User: The target is catalase from Toxoplasma gondii.

Target sequence: MYNQNSIDWFPPHFFRQDFEQPGNFYRTVLSEPEREALIGNIAEHLRQARRDIQERQVKIFYKCDPEYGERVARAIGLPTAACYPAKM

Starting nanobody sequence: EVQLVESGGGLVQAGGFLRLSCELRGSSVLLNPMAWFRQAPGKEREFVAGMFFYTTYAEFVKGRFTISRDNAKSTVYLQMSSLKPEDTAIYFCARSSRPFFGYMSLSDFYWGRGTQVTVSS

Backbone model:
């Protein structure tokens, strides 16, 4: 849909270079109870997505913060290895 | 049940200020992607500002509007300044059900009822 705000309000160009802001949000803005609640909310919705989307998302969360990515992976039932770049 | 309640709209003179409020009931504004959209008569609904991991503004805002939140009140605000007649529209608060990265379309949002903003010349 070209004429609604169909472009990501997190634009792809912007995302390529800015994992630090979401990482700082996780580490410093959220308290631990809020982190746990956010992980639960992410997992509730992300479990409904296709496996390839889930794998892409956990890698993005991991780039923001390793703990963040691993917690999301565990919460959706993916092995934490899914967070890591592919190995030879 | 998650609900959105907008308020703060009204009639204001050009160059004026207005603050819109959106209370999120049933969840926290810290845990949900929140956004403001607007729709002028005869036009499509358009993105104004968003807040979650980032704050994001549409290009037309050009520093005139600021989105913020008060977690204790579960409320997001849109502080509007230097208002112009072309800012006249119904302003909608929106919550996304997708608390992760990537592309969102209008169908990914739950919408408030909207609050009318009218800017007179």
């Amino acid at each position: 849909m070209y004429n609604q705000n169909s472009i990501d309000w997190f634009p792809p160009h912007f995302f390529r270079q800015d994992f630090e802001q979401p990482g700082n949000f996780y580490r410093t803005v959220l308290s631990e109870p809020e982190r746990e609640a956010l992980i639960g909310n992410i997992a509730e919705h992300l479990r409904q997505a296709r496996r390839d989307i889930q794998e892409r998302q956990v890698k993005i969360f991991y780039k923001c913060d390793p703990e963040y990515g691993e917690r999301v992976a565990r919460a959706i039932g993916l092995p934490t290895a899914a967070c890591y770049p592919a190995k030879m | 049940e998650v609900q959105l309640v907008e308020s703060g709209g009204g009639l204001v003179q050009a160059g004026g200020f207005l603050r819109l409020s959106c209370e999120l009931r049933g969840s926290s504004v810290l845990l949900n992607p929140m956004a403001w959209f607007r729709q002028a008569p005869g036009k499509e609904r358009e993105f104004v500002a968003g807040m979650f991991f980032y704050t994001t503004y549409a290009e037309f805002v050009k520093g005139r509007f600021t989105i913020s939140r008060d977690n204790a009140k579960s409320t997001v605000y849109l502080q509007m300044s230097s208002l112009k007649p072309e800012d006249t529209a119904i302003y909608f608060c929106a919550r996304s059900s997708r608390p992760f990265f990537g592309y969102m379309s209008l169908s990914d949002f739950y919408w408030g009822r909207g609050t009318q903003v009218t800017v007179s010349s």

All structures and changes in binding here are predictions, not measurements. Does Tyr54Asn in the binder damage the interface?

Advisor: No, it is predicted to benefit binding, and this variant becomes the incumbent, the design to beat. In CDR2, Tyr54 lies against target Phe10, Asp18, Gln21 and Pro22 and hydrogen-bonds to the Asp18 backbone. Asparagine only grazes target Trp9 and Gln21. Elsewhere, binder Phe53 gains target Gln21, binder Glu44 and Leu106 reach target Asn5, and binder Phe47 leaves Trp9. The smaller residue may let its neighbours settle better.

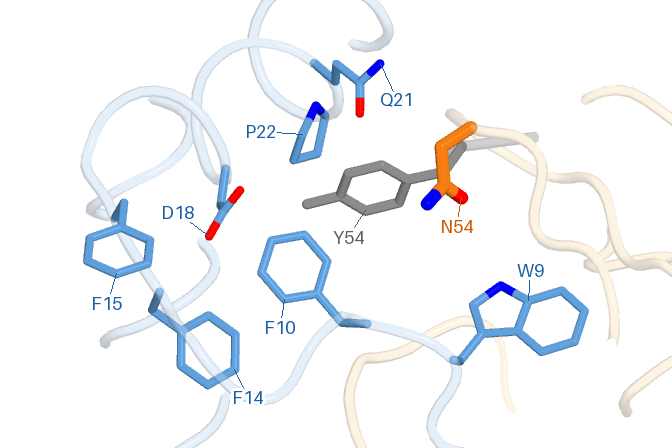
Tyr54Asn, with the old side chain gray, the new one orange, and target residues including Phe10, Asp18 and Gln21 blue. Throughout, dashed lines are the polar contacts of just the one model drawn; the text counts only contacts that most of the models share.

User: Which binds more strongly, the incumbent or a variant with Leu30Trp, Pro99Lys, Tyr103Phe and Leu106Pro?

Advisor: The incumbent, by a wide predicted margin. Its Leu30 meets target Phe25 and Leu30, while its Pro99, Tyr103 and Leu106 cover target Asn41, Ile42 and the loop from Asn5 to Ile7. The variant cannot be placed reliably, and no single replacement can be blamed.

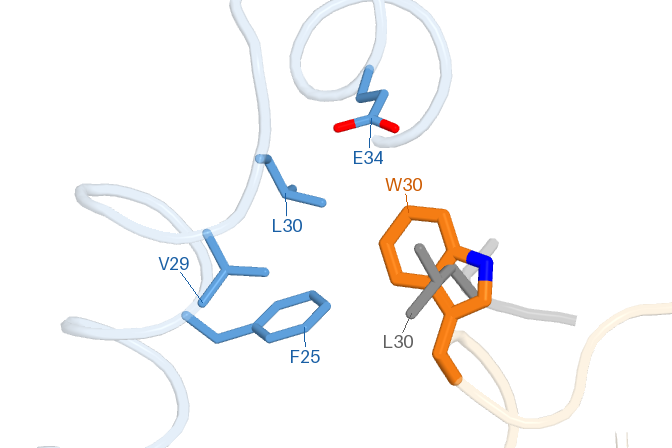
Leu30Trp beside target Phe25, Val29, Leu30 and Glu34.

User: Can Leu30Thr alone out-bind the incumbent?

Advisor: No, it is predicted to fall far short, with no dependable binding geometry. Threonine is shorter and more polar than leucine, so this CDR1 position probably stops covering the hydrophobic patch at target Phe25 and Leu30.

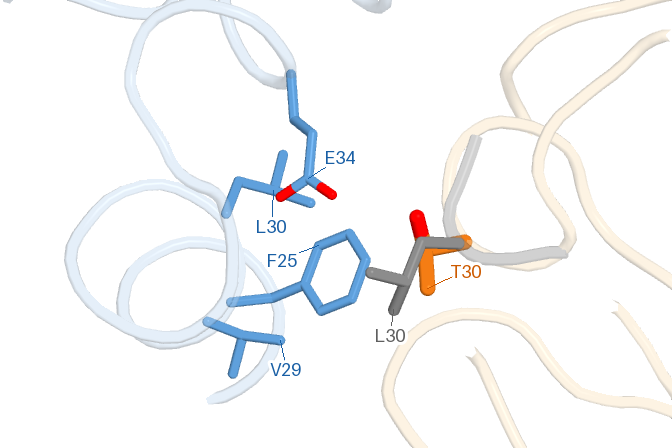
Leu30Thr laid onto the earlier design's pose, near target Phe25 and Leu30.

User: What consequence does Phe52Val have?

Advisor: Predicted binding becomes much weaker. The CDR2 ring rests against target Phe25 and Leu38. The variant's placement is uncertain, but valine is plausibly too short to span those two helical residues, hydrophobic though it is.

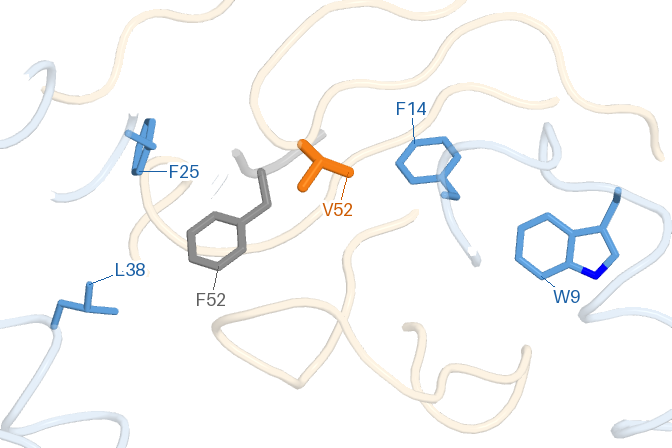
Phe52Val with target Trp9, Phe14, Phe25 and Leu38.

User: Would a variant with Asn54Phe, Phe101His, Tyr103His and Leu106Phe be preferred?

Advisor: No, the incumbent is expected to bind far better. Its Phe101, in CDR3, sits among target Phe10, Pro22, Ile60, Phe61 and Cys64. Polar histidine may suit that greasy pocket poorly, but with four replacements and no trustworthy structure, the cause stays open.

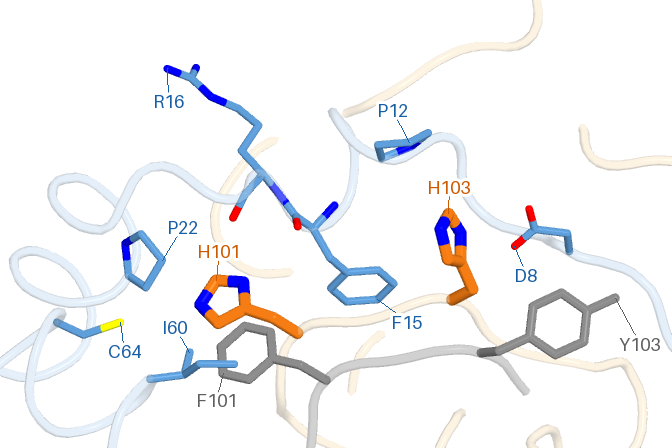
Phe101His and Tyr103His near target Asp8, Pro22, Ile60 and Cys64.

User: Is binding better after Ser105Arg, or not?

Advisor: Not better; predicted binding is about unchanged, so serine stays. This CDR3 serine only brushes target Ser6, and arginine only brushes target Tyr2. Binder Phe53 takes over from binder Ala35 against target Trp9, and hydrogen bonds to target Asn5 and Ser6 disappear, apparently at little net cost.

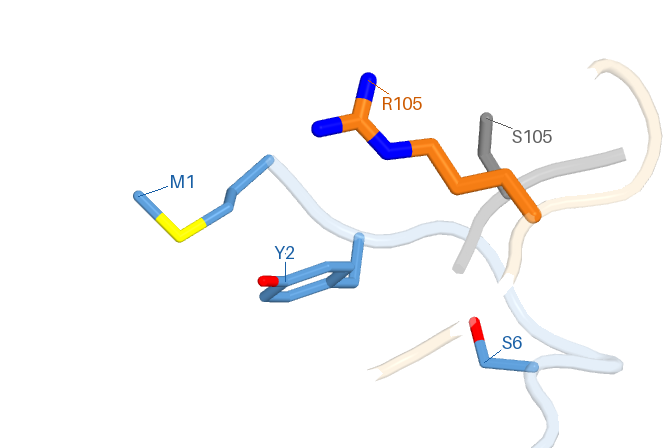
Ser105Arg beside target Met1, Tyr2 and Ser6.

User: Do Leu31Met, Pro33Ile, Phe53Tyr and Asn54Tyr together damage the interface?

Advisor: No, binding is predicted to hold about level, and the incumbent stays. Met31 adds target Ala37, Tyr53 hydrogen-bonds to target Tyr68, and Tyr54 covers target Phe14, Asp18, Gln21 and Pro22. Losses may offset these gains: position 33 leaves target Trp9, position 53 leaves target Phe10 and Gln21, and binder Ser97 loses its backbone hydrogen bond to target His45.

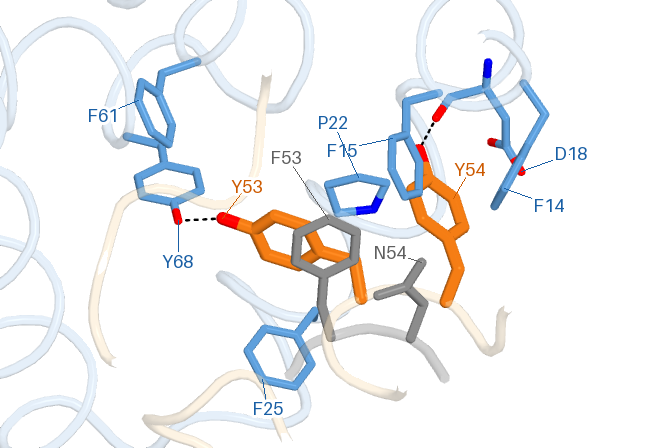
Phe53Tyr and Asn54Tyr among target Phe14, Asp18, Pro22, Phe25 and Tyr68.

User: How does a variant with Leu30Arg, Gly50Ser, Phe100Tyr and Tyr103Val rank against the incumbent?

Advisor: The variant is modelled as stronger, and all four replacements carry forward. Arg30 keeps target Phe25 and Leu30, adds Val29 and forms a salt bridge with Glu34. Its long chain and charged tip seem suited to a hydrophobic patch with an acidic rim. Ser50 sits against target Trp9, which glycine hardly reached. Tyr100 keeps target His45, Leu46, Gln57 and Phe61, while Val103 trades target Ser6 and Ile7 for Asp8. Their contributions cannot be separated.

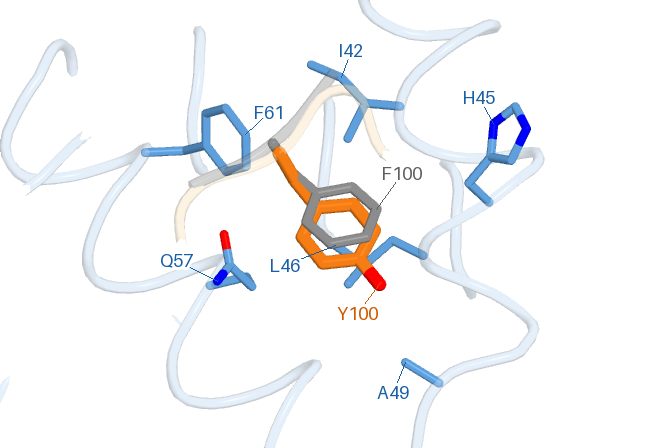
Phe100Tyr with target His45, Leu46, Gln57 and Phe61.

User: Can a variant with Phe52Asn, Phe53Gly, Tyr100Asn and Phe101Ile out-bind this incumbent?

Advisor: No, it falls far short in the prediction, which finds no convincing arrangement. Four aromatic rings go at once, probably uncovering much of the target's helical surface, including Pro22, Phe25, Leu38 and Phe61.

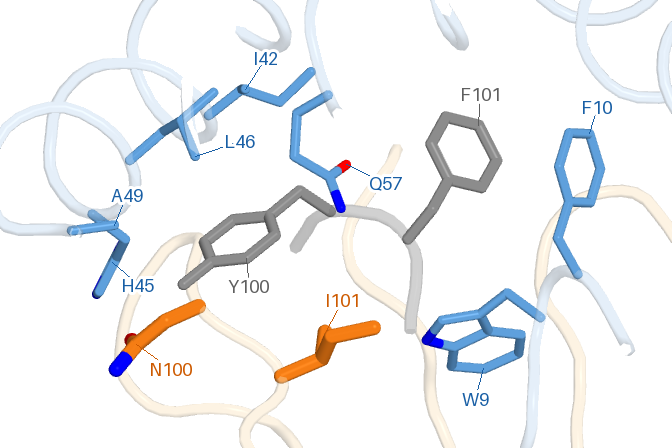
Phe101Ile and Tyr100Asn laid onto the earlier design's pose, near target Phe10, His45 and Gln57.

User: What do Pro33Ile, Phe52Leu, Asn54Tyr and Tyr100Asn together do to binding?

Advisor: Computed binding becomes much weaker, and the new contacts are unclear. Ile33 and Tyr54 appear in an earlier tie, so suspicion falls on removing the binder's rings at 52 and 100, though this variant isolates neither.

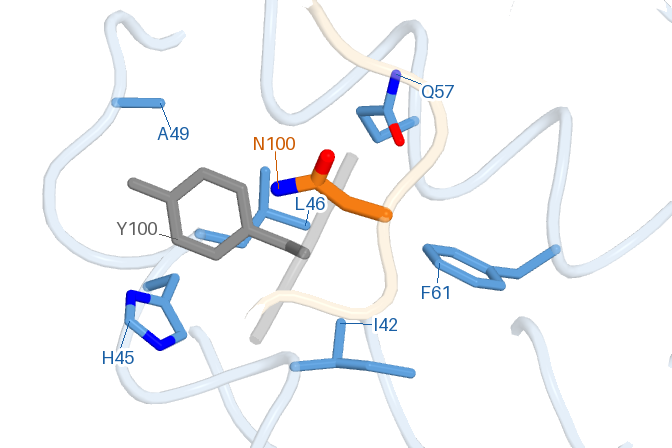
Tyr100Asn beside target His45, Leu46, Gln57 and Phe61.

User: Would Arg30Trp, Asn54His, Val103Leu and Phe109Met make a preferable variant?

Advisor: No, the incumbent is predicted to bind far better. Tryptophan cannot keep the salt bridge to target Glu34, and the side chains meeting target Asp8 and Ile7, at binder positions 103 and 109, change too. Without a reliable complex, these remain possible causes only.

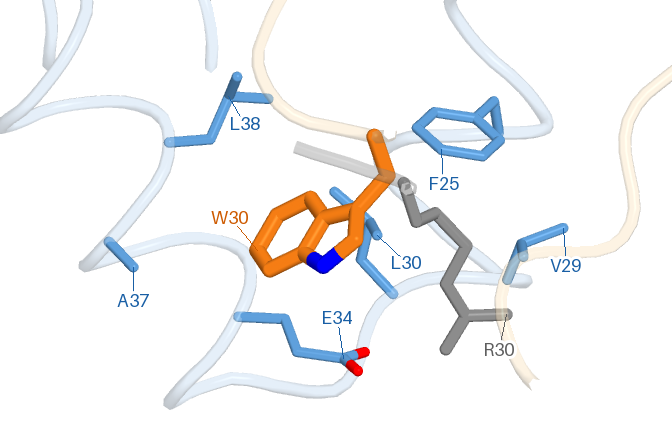
Arg30Trp near target Phe25, Val29, Leu30 and Glu34.

User: Is binding better after Arg30Met, Phe52Tyr, Phe53Met and Gly102Met?

Advisor: No, it is expected to be far worse, with no settled position on the target. The variant removes the charge facing target Glu34, alters both rings on target Phe25, and adds bulk where glycine skims target Ile7, Asp8 and Trp9. Any of these could contribute.

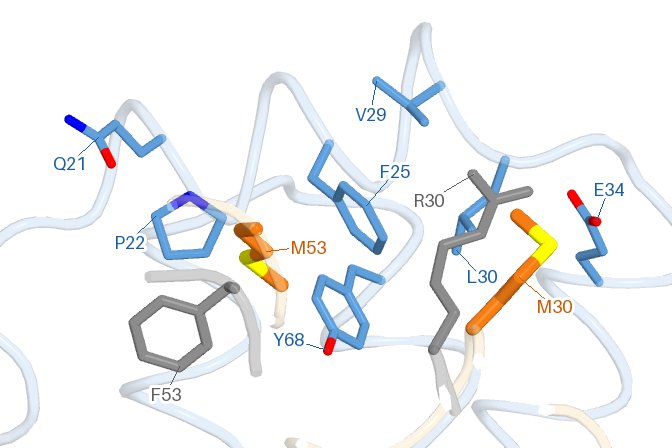
Phe53Met and Arg30Met with target Gln21, Pro22, Phe25 and Glu34.

User: Does Pro33Arg with Val103Tyr damage the interface?

Advisor: No, predicted binding holds about level, and neither replacement is adopted here. Tyr103 exchanges target Asp8 for Tyr2, Ile7 and Trp9. Meanwhile, binder position 33 and Met104 both lose their hold on Trp9, which may cancel any gain.

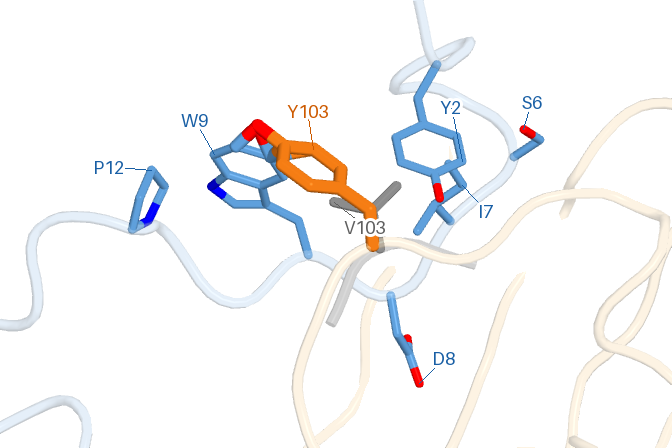
Val103Tyr beside target Tyr2, Ile7, Asp8 and Trp9.

User: Which is stronger, the incumbent or Pro33Arg with Pro99Leu?

Advisor: The variant is predicted to be far stronger and becomes the incumbent. Arg33 keeps proline's contact with target Trp9. Pro99 rests on target Asn41, Ile42 and His45, whereas Leu99 only skims target Leu38, Asn41, Ile42 and Phe61, so local contacts do not explain the gain. Nearby, binder Leu31 gains target Leu38 and a backbone hydrogen bond to target Asn41, which binder Ser97 now touches too. Removing two prolines may let CDR1 and CDR3 fit this helix better, but neither replacement is tested alone.

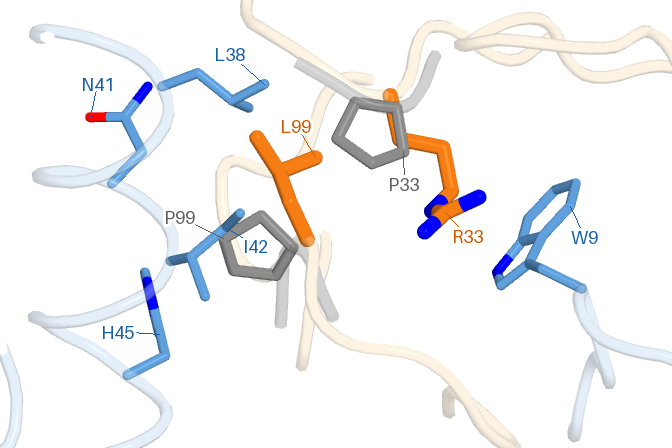
Pro99Leu and Pro33Arg with target Trp9, Leu38, Asn41, Ile42 and His45.

User: Can Leu31Phe with Val103Ala out-bind that design?

Advisor: No, its computed binding falls far short. Phe31 keeps target Glu34 and adds Ala37, but loses Leu38 and the hydrogen bond to Asn41; binder Ser97 also leaves Asn41. Ala103 gives up target Ser6 and Asp8 and scarcely reaches Ile7. The ring may fit the helix poorly, although trimming valine could also matter.

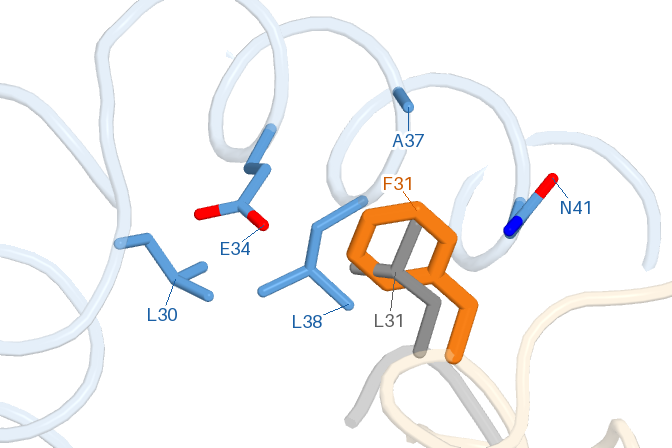
Leu31Phe near target Glu34, Ala37, Leu38 and Asn41.

User: What effect does Tyr100Gly have?

Advisor: Modelled binding becomes weaker, so tyrosine stays. Its ring lies against target His45, Leu46, Gln57 and Phe61, while glycine makes only faint contact with the last two. Binder Phe53 and Leu99 gain target Phe10 and Ile42 respectively, apparently too little to compensate.

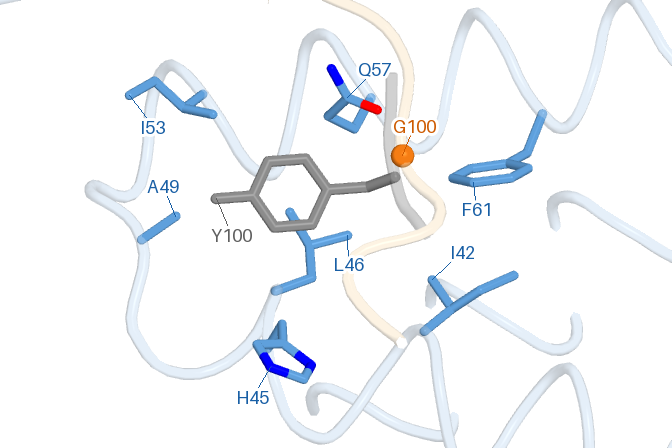
Tyr100Gly with target His45, Leu46, Gln57 and Phe61.

User: Would Arg33Glu be preferred over the incumbent?

Advisor: No, the incumbent is predicted to bind better. Arg33 lies against target Trp9, whereas glutamate finds no lasting partner. An electron-rich tryptophan ring generally suits a positive side chain better than a negative one, which may explain the difference.

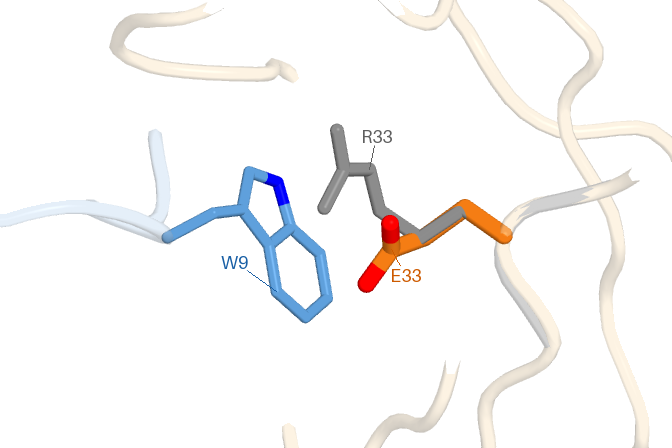
Arg33Glu beside target Trp9.

User: Is binding better after Gly102Tyr, or not?

Advisor: It is predicted to be far worse, so glycine stays. Glycine skims target Ile7, Asp8 and Trp9, but tyrosine makes no stable contact. Binder Val103 loses target Asp8 and binder Ser97 loses target Asn41, although binder Phe101 gains target Phe14. CDR3 may need glycine's small size or backbone freedom here.

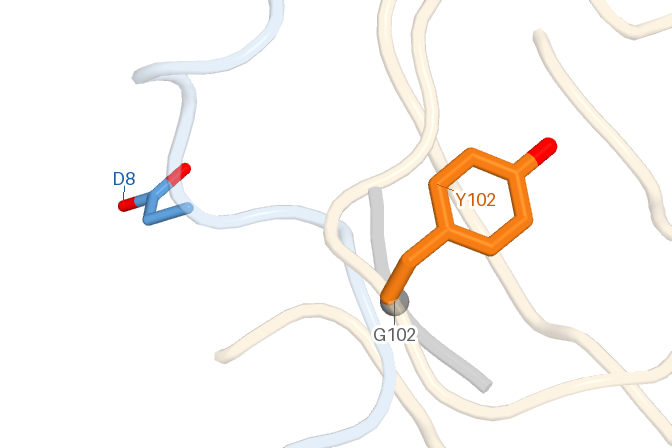
Gly102Tyr beside target Asp8.

User: Which design is best overall, and what does this target want from a binder?

Advisor: The best carries Leu30Arg, Pro33Arg, Gly50Ser, Tyr54Asn, Pro99Leu, Phe100Tyr and Tyr103Val. It is predicted to bind far better than the start, with a confidently modelled interface.

Final sequence: EVQLVESGGGLVQAGGFLRLSCELRGSSVRLNRMAWFRQAPGKEREFVASMFFNTTYAEFVKGRFTISRDNAKSTVYLQMSSLKPEDTAIYFCARSSRLYFGVMSLSDFYWGRGTQVTVSS

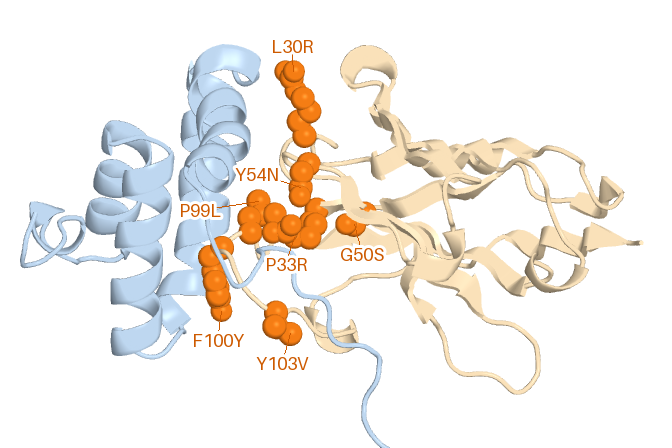
The final complex, with the target pale blue, the binder pale orange and side chains that differ from the start as orange spheres.

The predictions favor an aromatic core against the target's helices. Binder Phe52 and Phe53 cover target Pro22, Phe25 and Leu38, binder Tyr100 lies against target His45 and Leu46, and binder Phe101 fills the pocket around target Ile60 and Phe61. Single replacements support the rings at 52 and 100; the case for the other two rests on contacts and combined changes.

Around that core, they favor arginine at 30 facing target Glu34, leucine at 31 against target Leu38 and Asn41, arginine over glutamate at 33 beside target Trp9, and glycine at 102. Asparagine beats tyrosine at 54 despite touching less, while binder Arg30, Ser50, Leu99 and Val103 earn their places only in combinations.

They disfavor shrinking the core rings, threonine at 30, negative charge at 33 and bulk at 102.